# Tuning a minibinder against a bacterial CheW-like domain

The binder covers a patch of strands, helices and loops on a bacterial CheW-like domain-containing protein. Valines, leucines and isoleucines make much of this surface nonpolar, with acidic and basic side chains scattered among them. The binder has 64 residues in three helices, and its first helix makes most of the starting contacts.

Target sequence: MKKKEKKKKNETQDIMPEKEISKDSDKTEGESDDLVKMVMFSLDQEIYGITIDQVVEIDRTMEITVVPDVPDFILGLIDLRGEIVPVVDPEKKFLLKRETPIDKRHIIICRARNGLFGMVVDEVFRILSFPRKEIDEAPALIKNKIHEDYLKGVGVLNDRVFVILDTEKILKPEELEKIKSTQ

Starting binder: MSEEEERDYSKFIRLMLMFDYLWKHGYTGSEEFREIFSKLERLVEKHPFLEELFDEVKEMLRSQ

Backbone model:
Amino acid sequence: MKKKEKKKKNETQDIMPEKEISKDSDKTEGESDDLVKMVMFSLDQEIYGITIDQVVEIDRTMEITVVPDVPDFILGLIDLRGEIVPVVDPEKKFLLKRETPIDKRHIIICRARNGLFGMVVDEVFRILSFPRKEIDEAPALIKNKIHEDYLKGVGVLNDRVFVILDTEKILKPEELEKIKSTQ
Amino acid sequence: MSEEEERDYSKFIRLMLMFDYLWKHGYTGSEEFREIFSKLERLVEKHPFLEELFDEVKEMLRSQ
Repeated sequence: MKKKEKKKKNETQDIMPEKEISKDSDKTEGESDDLVKMVMFSLDQEIYGITIDQVVEIDRTMEITVVPDVPDFILGLIDLRGEIVPVVDPEKKFLLKRETPIDKRHIIICRARNGLFGMVVDEVFRILSFPRKEIDEAPALIKNKIHEDYLKGVGVLNDRVFVILDTEKILKPEELEKIKSTQ
Repeated sequence: MSEEEERDYSKFIRLMLMFDYLWKHGYTGSEEFREIFSKLERLVEKHPFLEELFDEVKEMLRSQ
């Protein structure tokens, strides 16, 4: 499944001699118009994506302050340039396994409906762009049977399927308010 | 529902989404498709209340 050099079409204009000028150094604007940018990350060896418009930043250094009297899916708080932001444990919130690497974590600062939260993930891979046509929304057949409205869609990366999350639906407004009220 | 049932329900839904994608895009011969289907089967064996959702998966397979 090796990617080839000829990503840039064959518009031939070209390369270093005469034909190497413009291989695949950049993406075309046409692709940008039809592309969805996502932060790709892993939780419990599963691949996930969040569209870039829902991500504020990614922090590898995790200075989480543990606080009492919060729900068990809240690891604590971080100070993001003067703003106090709660940090969610997605393994508890999404009801995943708790086998997380102890020492290598990223925190993704995400948009909620009424504020920001951090999400601790196992590994952030990259920001990648996907053709919109390769992204499926949750099918109506399944969607009508579920209460997990934070599951936005599905796509594929290197022959592995991944789930797309809607961060504005991960924390309900009342959950975020409850966390704030314990401060 | 118990905490374990809620956890496995959430997992089942994610697997259903992945299954649907692989099905619609023609990945039915892949290792990942087989692994996901097997995981769905095990969850139904563990939690009979998931059988209705699983019946819908089986319906999709029969429509082929």

All structures and binding outcomes here are computational estimates, and none has been measured. Each design is compared with its parent, the best design so far, and its mutations are kept only if it improves on that parent.

## 1. K11Y/F12M

Binder residues Lys11 and Phe12, in helix 1, make no steady contact with the target. What does K11Y/F12M do?

Result: Predicted affinity rises, and this design becomes the parent. Tyr11 only grazes target Glu46, Met12 makes no lasting contact, and binder Arg14 stops resting on target Tyr48. These contacts do not explain the gain.

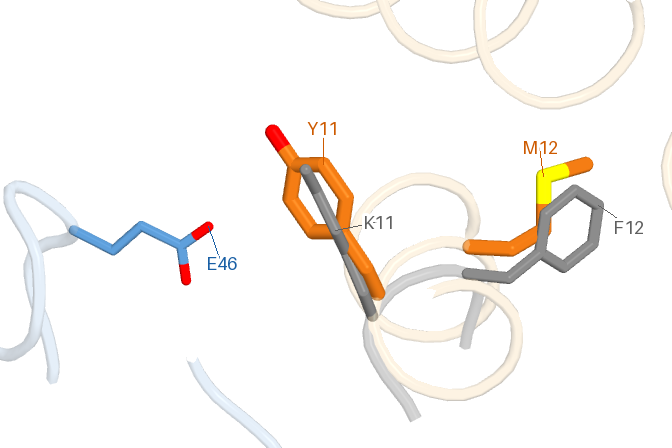
K11Y/F12M near target Glu46, with old side chains in gray, new ones in orange and the target residue in blue. These views use one predicted model apiece and draw its polar contacts as dashes; only those that persist from model to model count as bonds in the text.

## 2. Y11K/F33Y

The binder's Tyr11 brushes target Glu46, while Phe33 in helix 2 has no steady partner on the target. How does Y11K/F33Y fare?

Result: Predicted affinity is about unchanged, so the parent stays. Neither new residue engages the target, and binder Met16 loses contact with target Ile142. Tyr11 therefore seems dispensable, unless Tyr33 compensates for its loss.

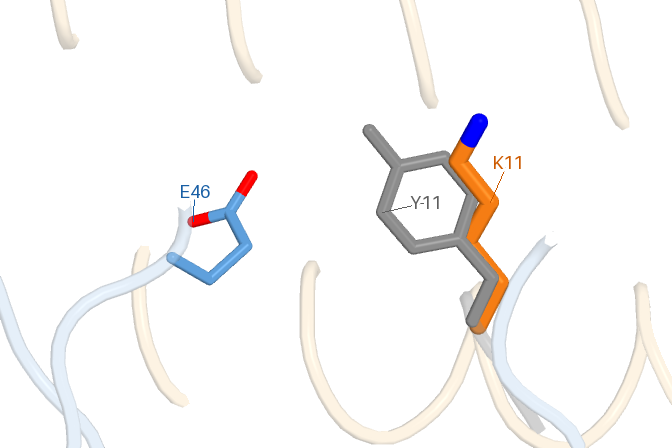
Y11K beside target Glu46.

## 3. L22I/Y27F

Binder Leu22, in helix 1, lies against target Val161, and Tyr27, in the following loop, meets target Val156. What follows from L22I/Y27F, which moves a branch and removes a hydroxyl?

Result: The modelled interaction gets weaker. Ile22 still reaches Val161, but Phe27 has no steady contact, and binder Arg14 loses its salt bridge to target Glu46. A polar tip at position 27 may help place the loop, though either mutation could be responsible.

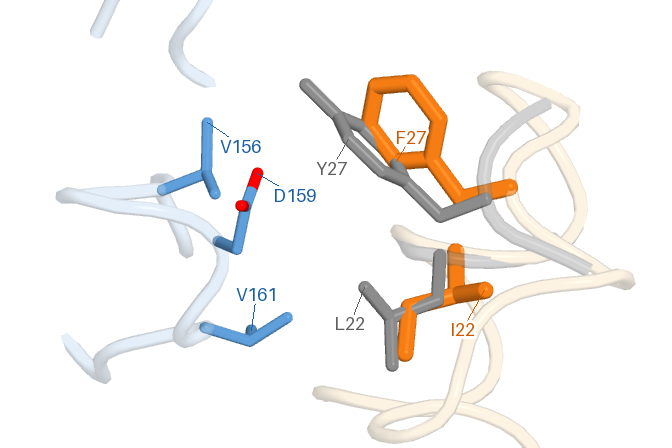
L22I/Y27F with target Val156, Asp159 and Val161.

## 4. D20I/Y21R

In binder helix 1, Asp20 touches target Pro139 and sits near the like-charged target Asp136. Its neighbor Tyr21 hydrogen-bonds to the backbone of target Glu134 and covers target Asp136, Val154, Gly155 and Val156. What is the effect of D20I/Y21R?

Result: Predicted affinity falls steeply, and the binder can no longer be placed reliably. Arginine is probably a poor substitute for a ring lying across a nonpolar strand. Any benefit from removing the charge repulsion at position 20 is hidden in this pair.

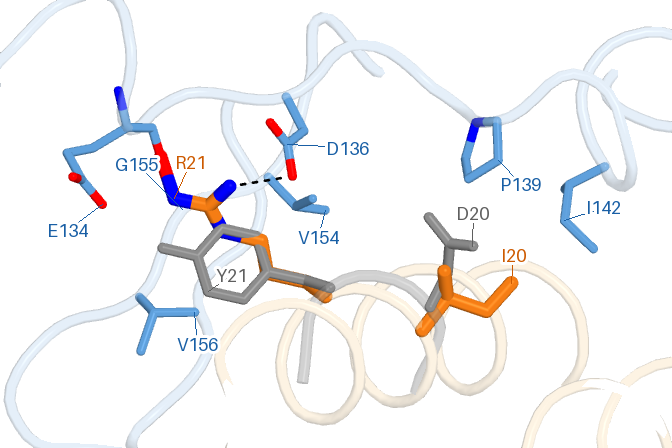
D20I/Y21R among target Glu134, Asp136, Pro139, Ile142 and Val154 to Val156.

## 5. R7E/Y21A

Binder Arg7, early in helix 1, leans on target Leu95, while Tyr21 spans the target's Glu134 backbone, Asp136 and Val154 to Val156. How does R7E/Y21A compare with the parent?

Result: Predicted affinity decreases. Glu7 still meets Leu95, but Ala21 retains only Val154. Nearby contacts rearrange, with binder His25 settling against target Val156 instead of Asp136. Losing the tyrosine's ring and hydrogen bond is the likelier cause, although the charge reversal may contribute.

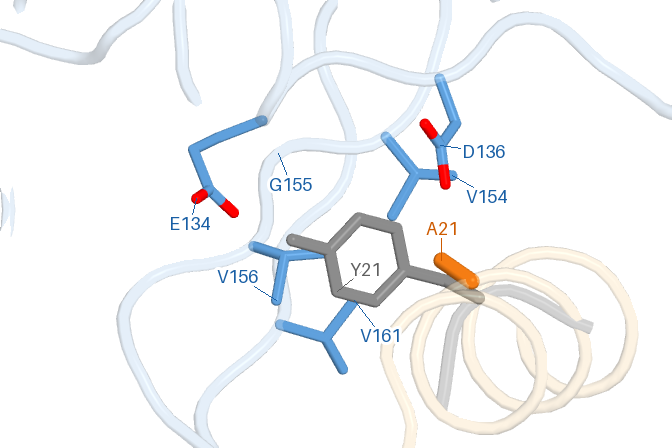
Y21A with target Glu134, Asp136, Val154 to Val156 and Val161.

## 6. R14K/L53Q

Arg14 in binder helix 1 forms a salt bridge with target Glu46, and Leu53 in helix 3 rests on target Lys145. What happens with R14K/L53Q?

Result: The modelled interaction gets weaker. Lys14 keeps the salt bridge, hydrogen-bonds to target Tyr48 and touches target Val163, whereas Gln53 hardly reaches Lys145. Along helix 1, binder Met16 loses target Ile142 and binder Leu17 trades target Ala138 for Pro139. With contacts both gained and lost, no single cause stands out.

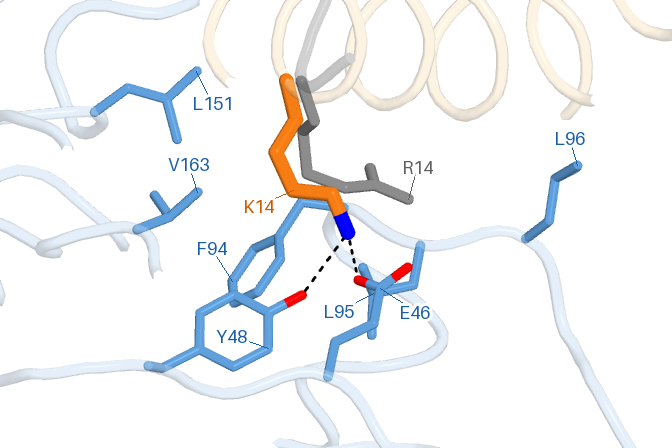
R14K amid target Glu46, Tyr48, Phe94 to Leu96, Leu151 and Val163.

## 7. I13N/M18I

On binder helix 1, Ile13 contacts target Lys145 and Ile146, and Met18 contacts target Val161 and Val163. Where does I13N/M18I lead?

Result: Predicted affinity decreases sharply, and no dependable bound arrangement emerges. Asparagine puts a polar amide where a hydrocarbon sat, and branched isoleucine lacks methionine's flexible reach. Either could spoil the nonpolar fit.

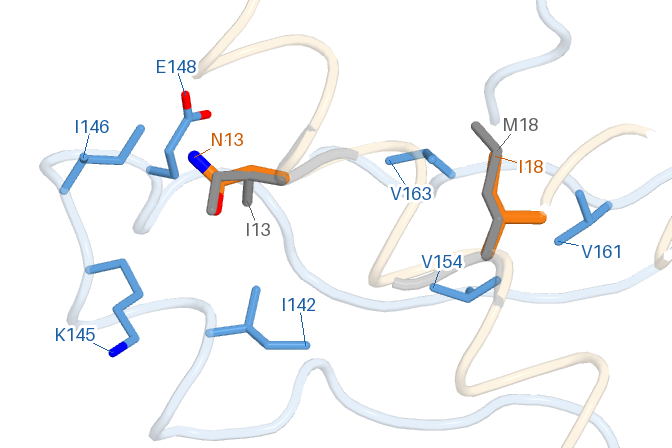
I13N/M18I laid onto the parent's pose, with target Ile142, Lys145, Ile146, Glu148, Val154, Val161 and Val163.

## 8. F37K/V57L

Neither Phe37 in binder helix 2 nor Val57 in helix 3 touches the target consistently. What does F37K/V57L do?

Result: The modelled interaction gets stronger, and both mutations carry forward. Lys37 stays out of contact, while Leu57 reaches target Leu141. Leucine's extra length plausibly closes a gap to this nonpolar helix residue, but an indirect effect of Lys37 cannot be excluded.

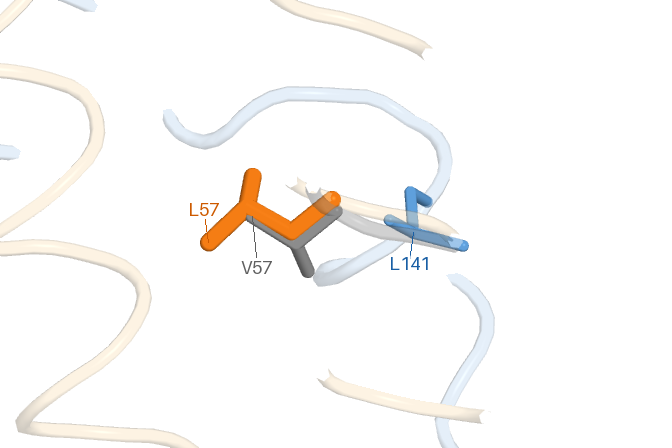
V57L beside target Leu141, with the old binder laid onto the new pose.

## 9. M16Q/E32V

Binder Met16, in helix 1, sits against target Ile142. Glu32, in helix 2, lies along target Arg160 and Val161 and hydrogen-bonds to the Val161 backbone. How does M16Q/E32V fare?

Result: Predicted affinity falls a long way, and the binder shifts. Gln16 has no steady contact, and Val32 merely skims target Asp159 and Val161. Valine's side chain cannot hydrogen-bond to the strand, and glutamine is a more polar partner for Ile142, so both may contribute.

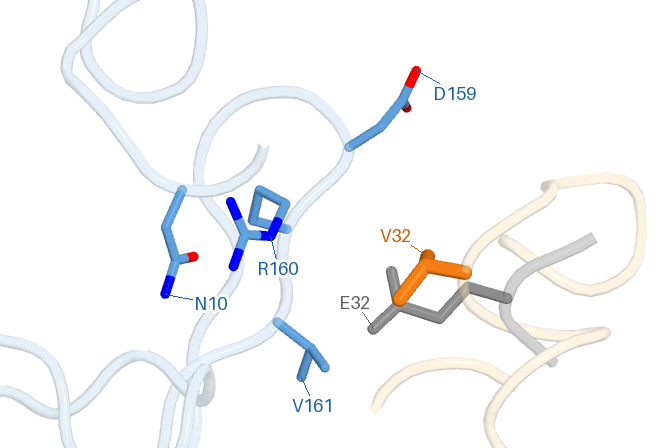
E32V with target Asn10, Asp159, Arg160 and Val161.

## 10. F33P/L57G

The binder's Phe33 has no stable target contact, and its Leu57 meets target Leu141. What comes of F33P/L57G?

Result: The modelled interaction gets much weaker. Gly57 leaves Leu141 and only brushes target Ile142. The binder moves, and its Ser10 loses a hydrogen bond to the backbone of target Phe94. Proline and glycine both tend to destabilize helices, which probably compounds the loss of leucine's contact.

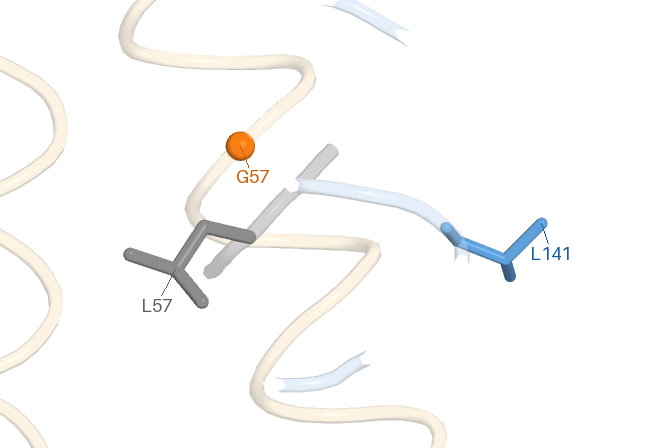
L57G next to target Leu141.

## 11. E6Q/L17Y

In binder helix 1, Glu6 grazes target Leu95, and Leu17 nestles among target Ala138, Ile142, Leu151 and Val154. What is the effect of E6Q/L17Y?

Result: Predicted affinity decreases greatly. Gln6 still grazes Leu95, and Tyr17 keeps leucine's partners while adding target Pro139. However, binder Ser10 and Glu32 stop resting on target Leu95 and Arg160, respectively. The larger ring may overfill this nonpolar hollow and loosen the interface elsewhere.

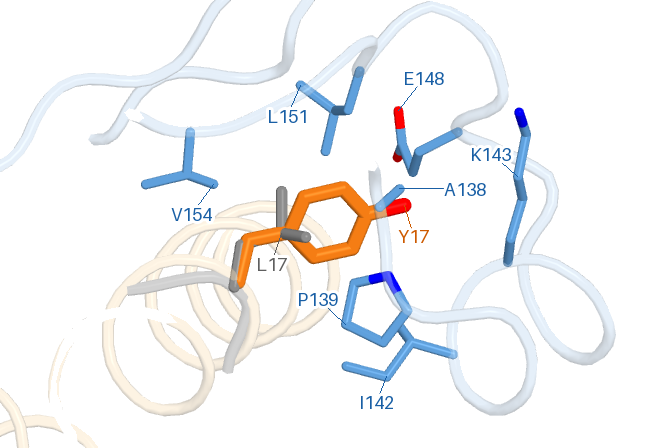
L17Y among target Ala138, Pro139, Ile142, Lys143, Glu148, Leu151 and Val154.

## 12. Y9D/E31N

Tyr9 in binder helix 1 lightly touches target Lys145, and Glu31 in helix 2 makes no steady contact. How does Y9D/E31N compare with the parent?

Result: Predicted affinity falls. Neither new residue engages the target, and the binder repositions. Helix 3 gains contacts, but helix 1 loses its hydrogen bond to target Phe94, and binder Leu17 parts from target Val154. The effect seems indirect, as the mutated residues' own contacts explain little.

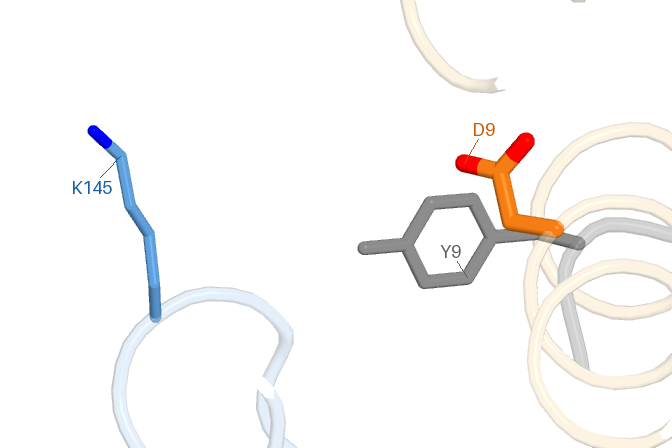
Y9D near target Lys145.

## 13. R7Y/Y27R

Binder Arg7 rests on target Leu95, and the loop residue Tyr27 now only skims target Val156. What happens with R7Y/Y27R?

Result: Predicted affinity increases, making this design the parent. Tyr7 spreads over target Leu95, Leu96 and Lys97, while Arg27 lies against target Asp159 and hydrogen-bonds to its backbone. A broad ring probably suits the leucine-bearing loop, and a positively charged donor the acidic one, but their contributions cannot be separated.

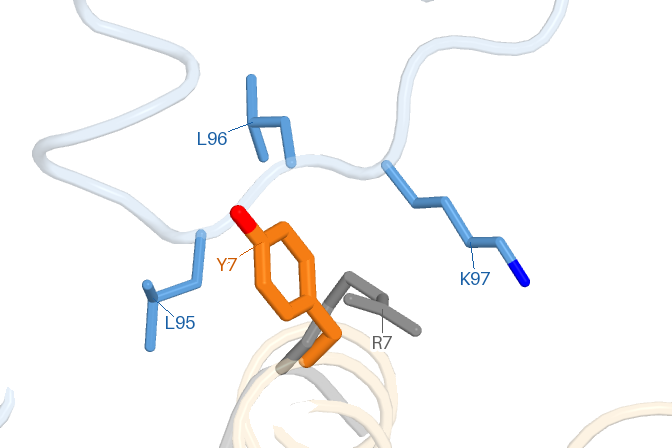
R7Y against target Leu95, Leu96 and Lys97.

## 14. L17F/Y21I

Binder Leu17 contacts target Ala138, Ile142, Leu151, Val154 and Val163. Binder Tyr21 hydrogen-bonds to target Glu134 and covers target Asp136, Val154 to Val156 and Val161. What follows from L17F/Y21I?

Result: The modelled interaction gets far weaker, and the binder shifts. Phe17 keeps leucine's partners and adds target Pro139. Ile21 touches only Pro139, Val154 and Val161, without the hydrogen bond. Crowding at position 17 and loss of the tyrosine at 21 are both plausible causes, consistent with earlier designs.

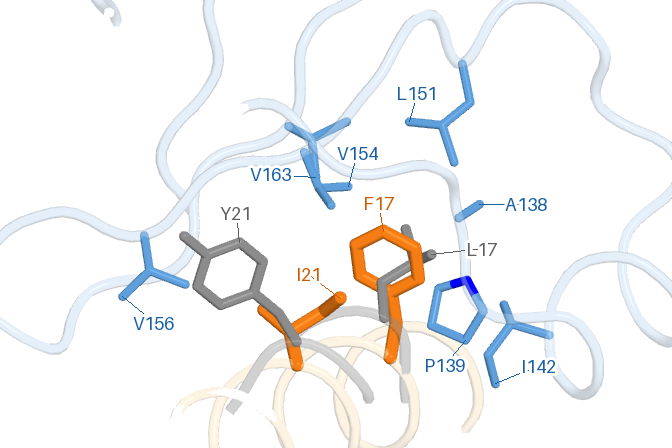
L17F/Y21I with target Ala138, Pro139, Ile142, Leu151, Val154, Val156 and Val163.

## 15. Y7V/E32F

Binder Tyr7 covers target Leu95 to Lys97, and binder Glu32 lies along target Arg160 and Val161, hydrogen-bonding to the latter's backbone. How does Y7V/E32F fare?

Result: Predicted affinity falls sharply, leaving the binder's placement uncertain. As in design 9, a nonpolar side chain at position 32 may remove an anchor to the strand. The small Val7 could also cover less of the target loop.

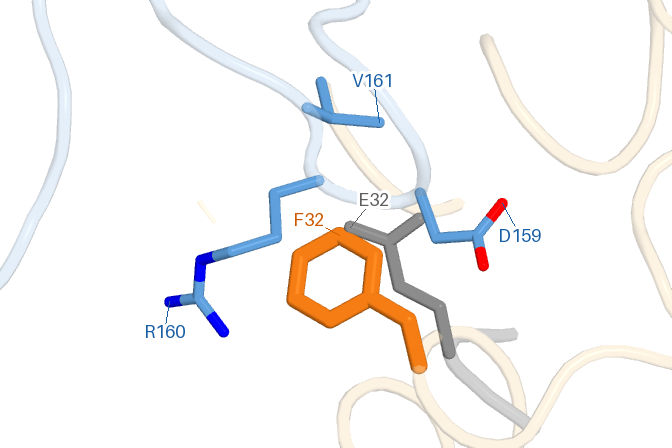
E32F beside target Asp159, Arg160 and Val161.

## The best design and what the target favors

Design 13 is the best overall. It carries R7Y/K11Y/F12M/Y27R/F37K/V57L, and its predicted affinity is far higher than that of the starting binder, with a confidently modelled interface.

Final binder: MSEEEEYDYSYMIRLMLMFDYLWKHGRTGSEEFREIKSKLERLVEKHPFLEELFDELKEMLRSQ

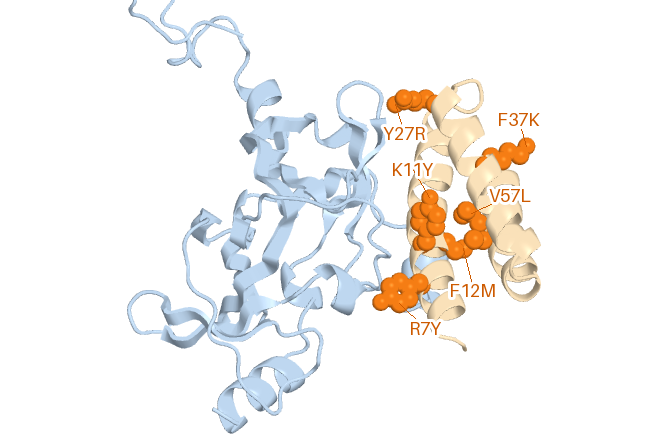
The whole final complex, with the target pale blue, the binder pale orange and side chains that differ from the start as orange spheres.

The predictions favor a first helix with a closely fitted nonpolar face: Ile13 against target Ile142, Leu17 in the hollow around target Leu151 and Val154, and Met18 and Leu22 on target Val161. They also favor hydrogen bonds to the target's backbone, from binder Ser10 to Phe94, Tyr21 to Glu134 and Glu32 to Val161. Tyr21 appears especially useful because its ring also covers a target strand. Around this core, the favored designs have an aromatic ring at binder position 7, a positively charged donor at 27 and a leucine at 57.

The predictions argue against aromatic bulk at binder position 17, replacing Tyr21, nonpolar residues at 32, polar amides at 13 or 16, and proline or glycine within the helices. Because the mutations come in pairs, each of these single-position preferences remains an inference.